# Designing a minibinder for a ribonuclease P protein

The target is the ribonuclease P protein component from Bordetella petrii.

Target sequence: MPRATLPPEARLHRPSEFAAALKGRRLARGAFFILSAAPSSPPPGQAAQARLGMVIAKRYAAHASTRNALKRVIREAFRHCRLELPPQDYVLRLHSKPAPATLTSLKRLARAEVDAHFARVRP

Starting binder sequence: MRRLSLSELERVLERNRVTDHGEYISIDDDGNLILFHDDRMKRILKRDFGVTDEEFEQSDYFIIE

Predicted structure:
């Protein structure tokens, strides 16, 4: 199966975009992730839309396979609902070391949390 | 602990074609933006910001201003 990807216009790219969203309004906090947002800051010539940044620090997920799995879970969840979200710059940040013993259970629980976070934001 | 300018950091990361910024930037419990380091980031920070080996050994992160 092809990798789940977001189009470039739906992603945050610059450190300043991440910084603004991280300092922005906290929208939800769960066992794994904090969702925060800042007002949309689209590049010149690009329409405002929901955009996503992910912060998965090595301190909380030392193995690259874990970080990549979490990123994939987040991207797929966002891709599914992004057209229904208010046009803001969103960041999901991993805030603690995940406790689940297996990657399979981590992915399942992480997906459920991310879906719930975005559901709280949907109109 | 070493403080880094956000604008200088952006310029340096662009020059070094660092594309996965979210792995290096987080926010701490006090609301500070922080930069975590690894071997690639260590080399960049040493070369471009003058971070010493001692500073790396004493810190897991740097504050971004």
């Amino acid at each position: 199966m092809p990798r789940a990807t977001l189009p470039p216009e739906a992603r945050l790219h610059r450190p300043s975009e991440f910084a603004a969203a991280l300092k922005g309004r906290r929208l939800a906090r769960g066992a794994f992730f904090i969702l925060s947002a800042a007002p949309s800051s689209p590049p010149p010539g690009q329409a405002a839309q929901a955009r996503l940044g992910m912060v998965i620090a090595k301190r909380y997920a030392a193995h690259a396979s874990t970080r990549n799995a979490l990123k994939r879970v987040i991207r797929e969840a966002f891709r599914h609902c992004r057209l229904e979200l208010p046009p803001q710059d969103y960041v999901l940040r991993l805030h603690s070391k995940p406790a689940p013993a297996t990657l399979t259970s981590l992915k399942r629980l992480a997906r459920a949390e991310v879906d719930a976070h975005f559901a709280r934001v949907r109109p | 602990m070493r403080r880094l300018s956000l604008s200088e950091l952006e310029r340096v990361l662009e020059r070094n074609r660092v594309t996965d910024h979210g792995e290096y930037i987080s926010i701490d419990d006090d609301g500070n933006l922080i930069l975590f380091h690894d071997d690639r980031m260590k080399r960049i920070l040493k070369r471009d910001f003058g971070v010493t080996d001692e500073e790396f050994e004493q810190s897991d992160y740097f504050i971004i201003e």

All structures and outcomes here come from computed predictions, not from measurements.

1. There is reason to expect that L6G with D38K makes binding much weaker. In the starting design, our current lead, binder L6 sits in the first helix and grazes target P15, S16 and A19, while the binder's loop residue D38 forms a salt bridge with target K58. Glycine can destabilize a helix, and lysine turns a charge attraction into a repulsion. Either could explain why this candidate cannot be placed reliably on the target.

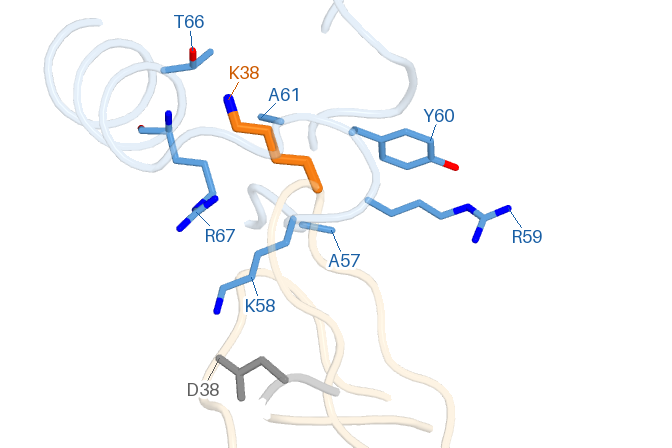
D38K overlaid on the lead's pose near target K58 and R59, with the old side chain gray, the new one orange and target residues blue. Each close-up shows one of several predicted models, with close polar atoms joined by dashes; the text goes by what most predictions agree on, which may be fewer bonds.

2. The E23D and F36Y variant's affinity is estimated to be far lower than the current lead's. Both positions lie in binder loops: E23 forms salt bridges with target R67 and K71, and F36 rests against target A57 and R59. The changes look mild, a shorter acid and an added hydroxyl, yet no dependable binding arrangement emerges. The pair alone cannot tell us which matters.

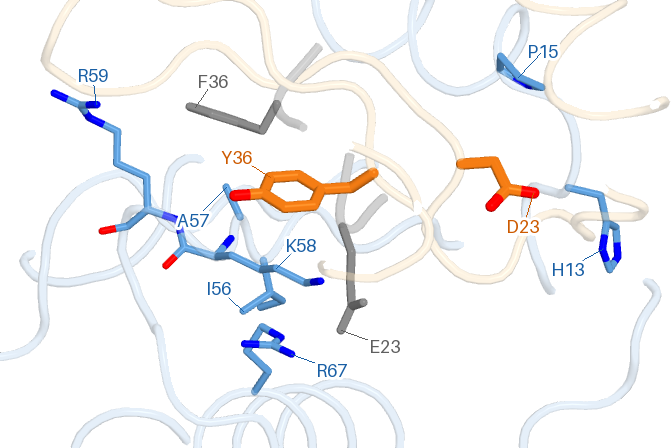
E23D and F36Y overlaid on the lead's pose, with target A57, R59 and R67.

3. Per the model, binding after E23D and S26D moves sharply downward from the current lead. Binder S26, in the second strand, only brushes target V55 and R93. An acid near an arginine seems reasonable, but it arrives alongside a shortening of the side chain that pairs with target R67 and K71. The resulting complex is too uncertain to show what either aspartate does.

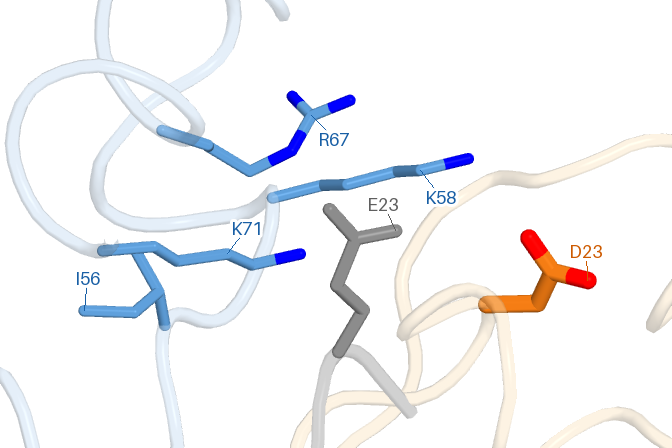
E23D superimposed on the lead's pose beside target R67 and K71.

4. For E10D, G22Y and I25L together, the predicted effect on binding is strongly unfavorable. The binder's helical E10 pairs with target R14, lies against P15 and S16, and hydrogen-bonds to S16. Binder G22 makes a backbone hydrogen bond with target I56, and binder I25 touches target P15. A shorter acid, a bulkier loop or a differently branched side chain could each upset this fit, though the new contacts are unknown.

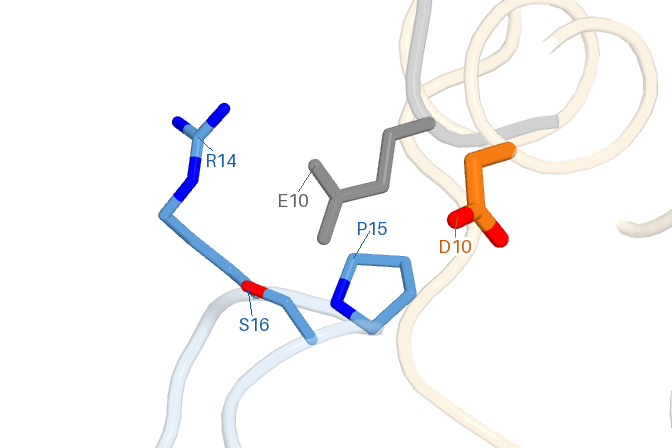
E10D laid onto the lead's pose near target R14, P15 and S16.

5. Once I27W and L33W are made, the binder is expected to grip far more loosely than the current lead. These binder strand residues provide nonpolar contacts: I27 against target L22 and R93, with a backbone hydrogen bond to R93, and L33 against target A19. Two tryptophans may be more than the space allows, but there is no trustworthy placement to confirm crowding.

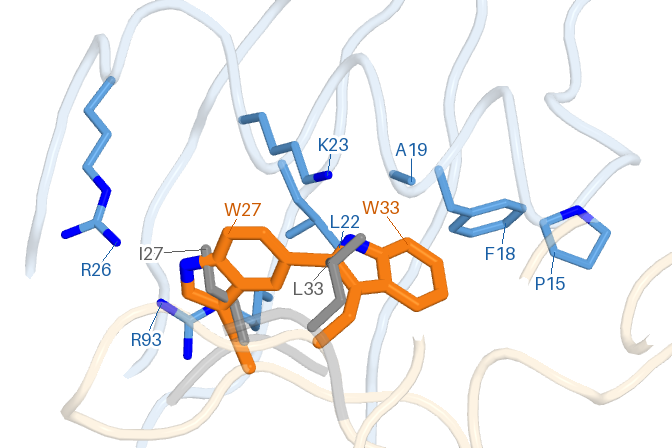
I27W and L33W with target A19, L22, K23 and R93.

6. E14Q, E23K and S26A versus the current lead: much weaker predicted binding. Glutamine removes the charge that binder E14 offers target R14, lysine puts a positive charge where binder E23 meets target R67 and K71, and alanine drops the hydroxyl of binder S26. The complex is unresolved, but a poorer charge match with this basic surface is a plausible cause.

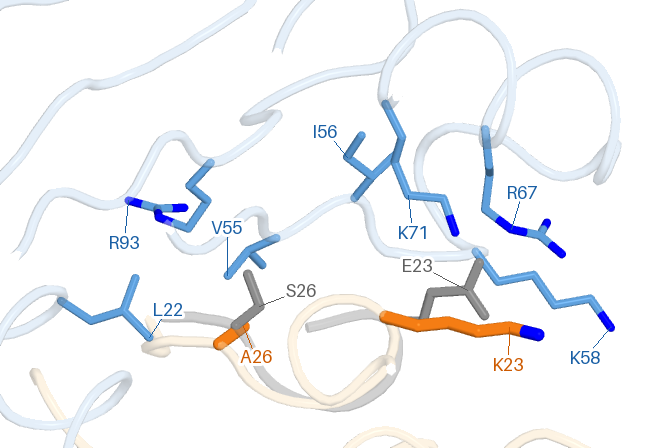
E23K and S26A with target V55, R67, K71 and R93.

7. There is reason to expect that G22P weakens binding greatly. Binder G22 lies in a loop, hydrogen-bonded backbone to backbone with target I56. Proline lacks an amide hydrogen and cannot adopt many of the backbone angles open to glycine. The candidate finds no convincing position on the target, which suggests that this loop's shape or backbone bonding matters.

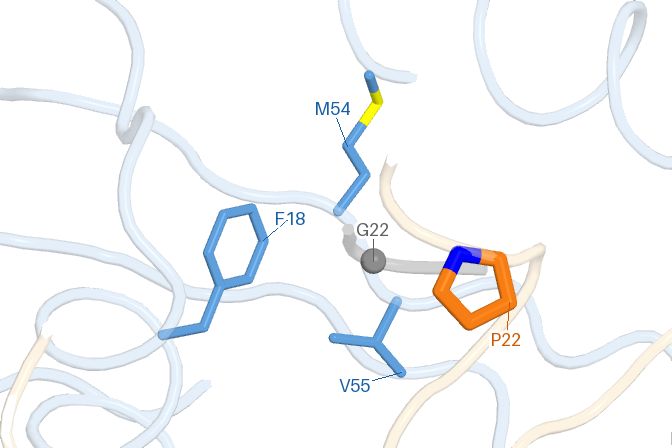
G22P overlaid on the lead's pose near target F18, M54 and V55.

8. With E23D alone, affinity is estimated to be far below that of the current lead. Aspartate keeps the charge but is one methylene shorter, so in this version of the binder loop it may fail to span target R67 and K71. No reliable structure confirms that. Still, this substitution could by itself account for the losses in candidates 2 and 3.

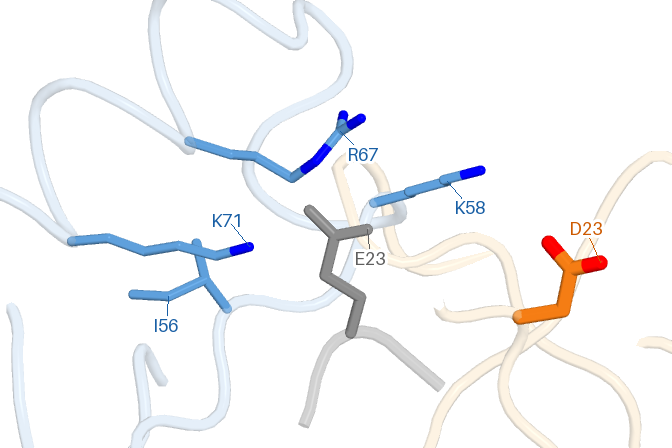
E23D superimposed on the lead's pose, with target I56, K58, R67 and K71.

9. Modelled binding after D20Y, E23K and I27Y moves steeply downward. Binder D20 and E23 both form salt bridges with target K71, and this candidate removes one charge and reverses the other. It also puts a larger ring where binder I27 meets target L22 and R93. Losing the acids probably hurts, although the effects cannot be separated and the placement is uncertain.

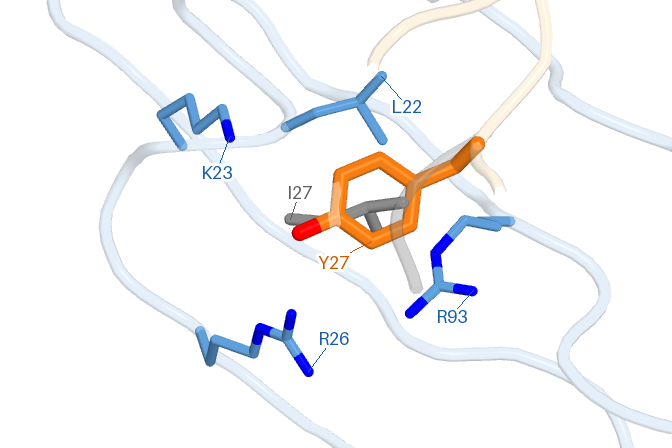
I27Y with target L22, K23, R26 and R93.

10. E10L with H21E is evaluated for binding, and the computed call is very unfavorable. Leucine cannot reproduce binder E10's salt bridge to target R14 or its side-chain hydrogen bonds to S16. Binder H21, which hydrogen-bonds to the backbone of target H13 and leans on R14 and P15, becomes an acid. Both changes affect the same target stretch, and no credible complex results.

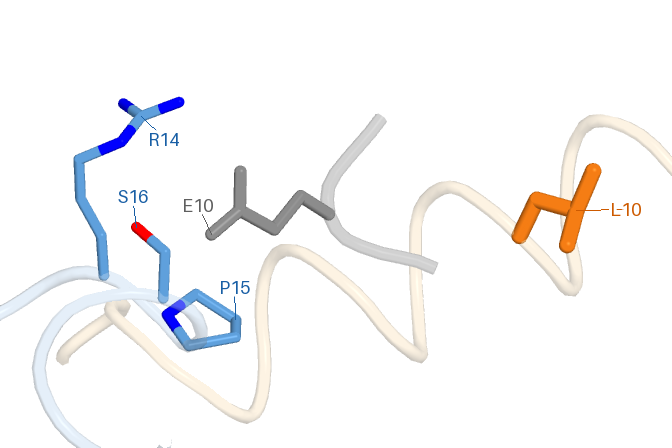
E10L laid onto the lead's pose beside target R14, P15 and S16.

11. Once L6A, G22D and F36V are made, the binder is predicted to hold the target more loosely than the current lead does. Two binder side chains shrink: L6 near target P15, S16 and A19, and F36 against target A57 and R59. The binder glycine bonded to target I56 also gains a side chain. Reduced packing or a strained loop could be responsible, but the geometry is unclear.

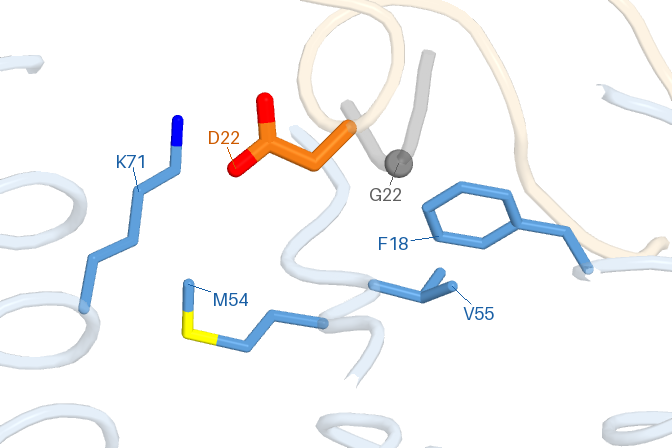
G22D with target F18, M54, V55 and K71.

12. L6Y and S26Q versus the current lead: far weaker computed binding. Both original binder residues make only glancing contact, L6 with target P15, S16 and A19, and S26 with target V55 and R93. Light contact need not mean there is room for a larger side chain. With no settled placement for the candidate, the contacts do not explain the loss, and the starting design remains the lead.

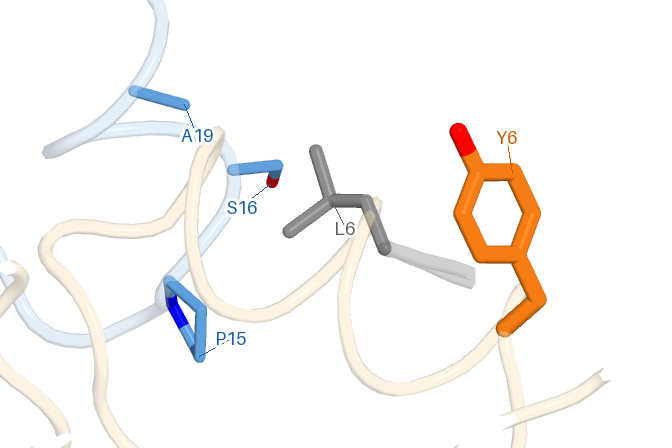
L6Y overlaid on the lead's pose near target P15, S16 and A19.

13. There is reason to expect that H21A with S26D makes binding much stronger. Binder A21 gives up histidine's contacts with target H13 and R14 and nestles against P15 and F18. Binder D26 now presses on target V55 and forms salt bridges with R59 and R93. A small nonpolar group seems to suit the first site and an acid the second, though neither substitution is tested alone. Elsewhere, binder E10 shifts its packing from target S16 to R14, and binder D38 loses its bridge to target K58. S26D also appears in candidate 3, where E23D may have masked any benefit. This candidate becomes the current lead.

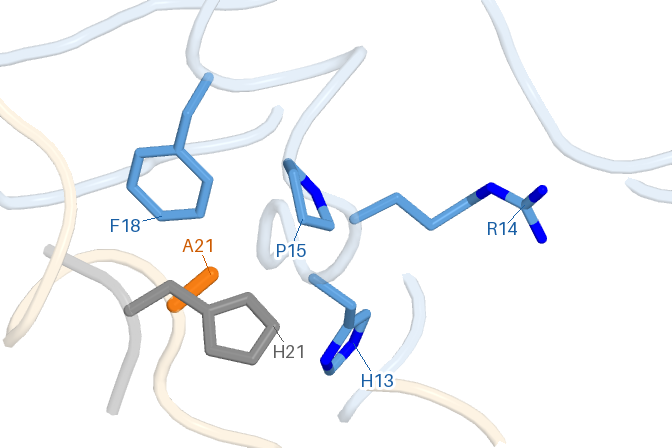
H21A with target H13, R14, P15 and F18.

14. The E23D, Q58R and Y61R variant's affinity is estimated to be higher than the current lead's. Binder E23 by now bridges only to target K71, and D23 keeps that pairing, which may be why the shortening that hurt in candidate 8 is tolerated here. Binder position 58, in the third helix, has no lasting target contact before or after. Binder R61 replaces a similarly unengaged loop tyrosine and sits near target R59, a like charge. Meanwhile, binder A21 gains a backbone hydrogen bond with target H13, and binder I27 reaches target K23. These indirect gains may help, but the substituted residues' own contacts do not explain the improvement. All three substitutions are carried forward.

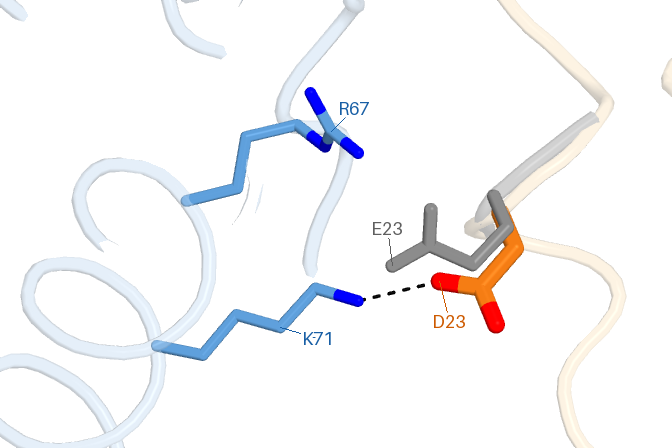
E23D with target R67 and K71.

15. Per the model, binding after H37W moves upward relative to the current lead. Neither histidine nor tryptophan at this binder loop position touches the target consistently. Elsewhere, binder L13 gains contact with target P15, while binder I27 loses contact with target K23. The benefit may come from a subtle change in how the binder sits, since no direct contact accounts for it. H37W joins the lead.

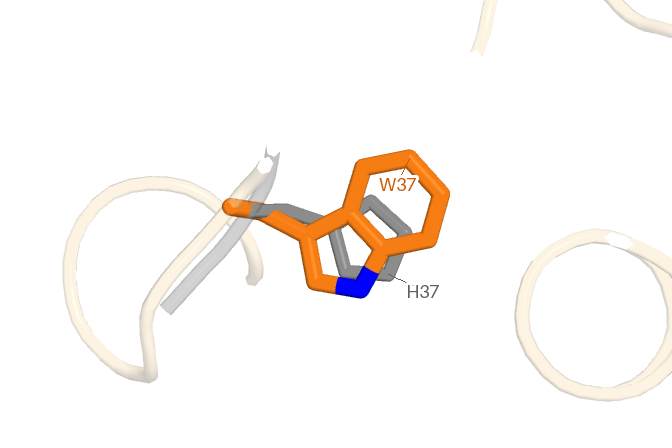
H37W, with no target residue close enough to be drawn.

16. F36Y is evaluated for its effect on binding, and the predicted call is neutral. The binder's ring still lies against target R59, and the new hydroxyl adds a hydrogen bond to it. That bond may only repay the cost of taking a polar group out of water. The result fits the idea that E23D drove the loss in candidate 2. The lead keeps F36.

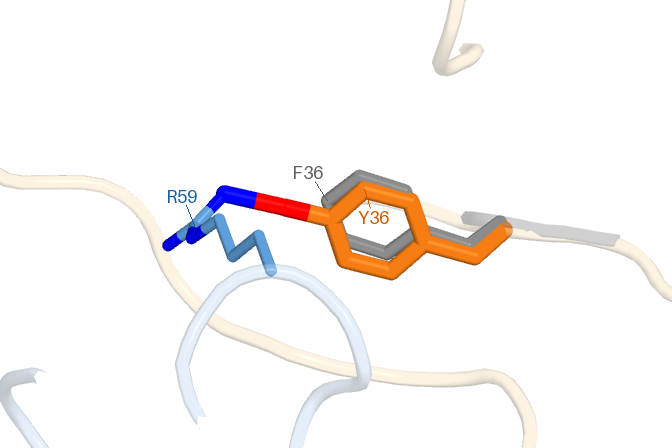
F36Y beside target R59.

17. Once G31Y and L33W are made, the binder is expected to grip much less tightly than the current lead. In the binder's third strand, L33 fits against target A19, L22 and K23, whereas W33 meets P15 and A19. Binder G31 only skims target K23, and Y31 does little more, skimming K23 and R26. Binder L6 loses its packing against target S16 and A19, binder I25 trades target P15 for F18, and binder D26 picks up target A57. The added bulk seems to displace existing contacts, and neither substitution is kept.

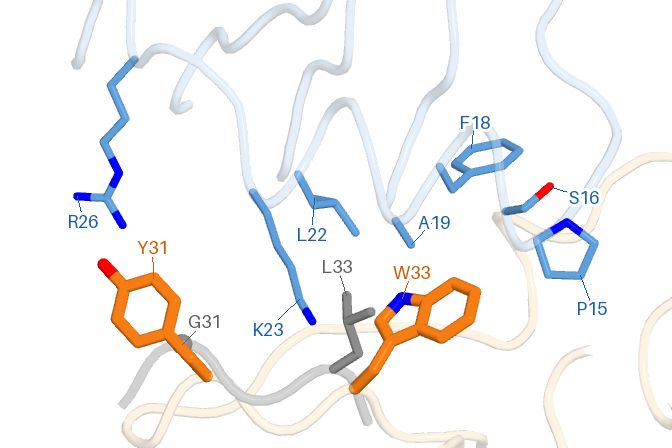
L33W and G31Y with target P15, A19, L22, K23 and R26.

The best design overall is candidate 15, which carries H21A, E23D, S26D, H37W, Q58R and Y61R. It is predicted to bind far better than the start, with a confidently modelled interface.

Final binder sequence: MRRLSLSELERVLERNRVTDAGDYIDIDDDGNLILFWDDRMKRILKRDFGVTDEEFERSDRFIIE

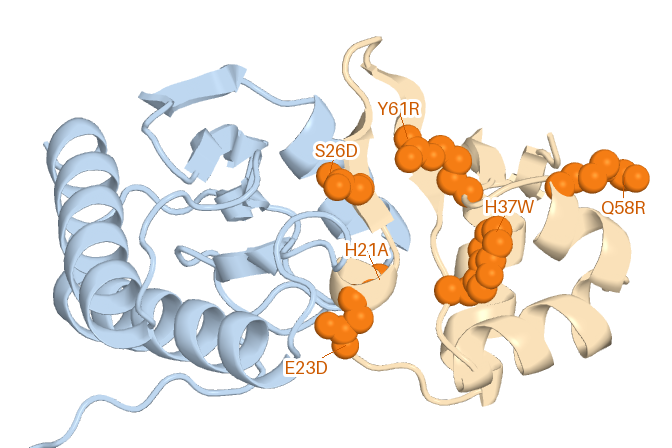
The final complex, with the target pale blue, the binder pale orange and side chains that differ from the start as orange spheres.

For this target, the predictions favor well-placed acids facing its basic residues. Binder E10 and E14 pair with target R14, binder D23 with target K71, and binder D26 with target R59 and R93. Length matters as well as charge, and it depends on context: aspartate at binder position 23 is costly in the starting design but acceptable alongside the later substitutions.

They also favor small or medium nonpolar side chains along the target helix running from P15 to K23. Binder L6, L13, A21 and I25 gather around target P15, while binder I27 and L33 cover target L22 and its neighbors. Phenylalanine and tyrosine serve about equally at binder position 36, against target R59, and tryptophan helps at binder position 37 without a steady contact of its own.

The predictions argue against proline at binder position 22, and every candidate that replaces that glycine fares worse. Although the evidence comes from combined substitutions, they also discourage neutralizing or reversing the interface acids and putting large aromatic rings at binder positions 6, 27 and 33.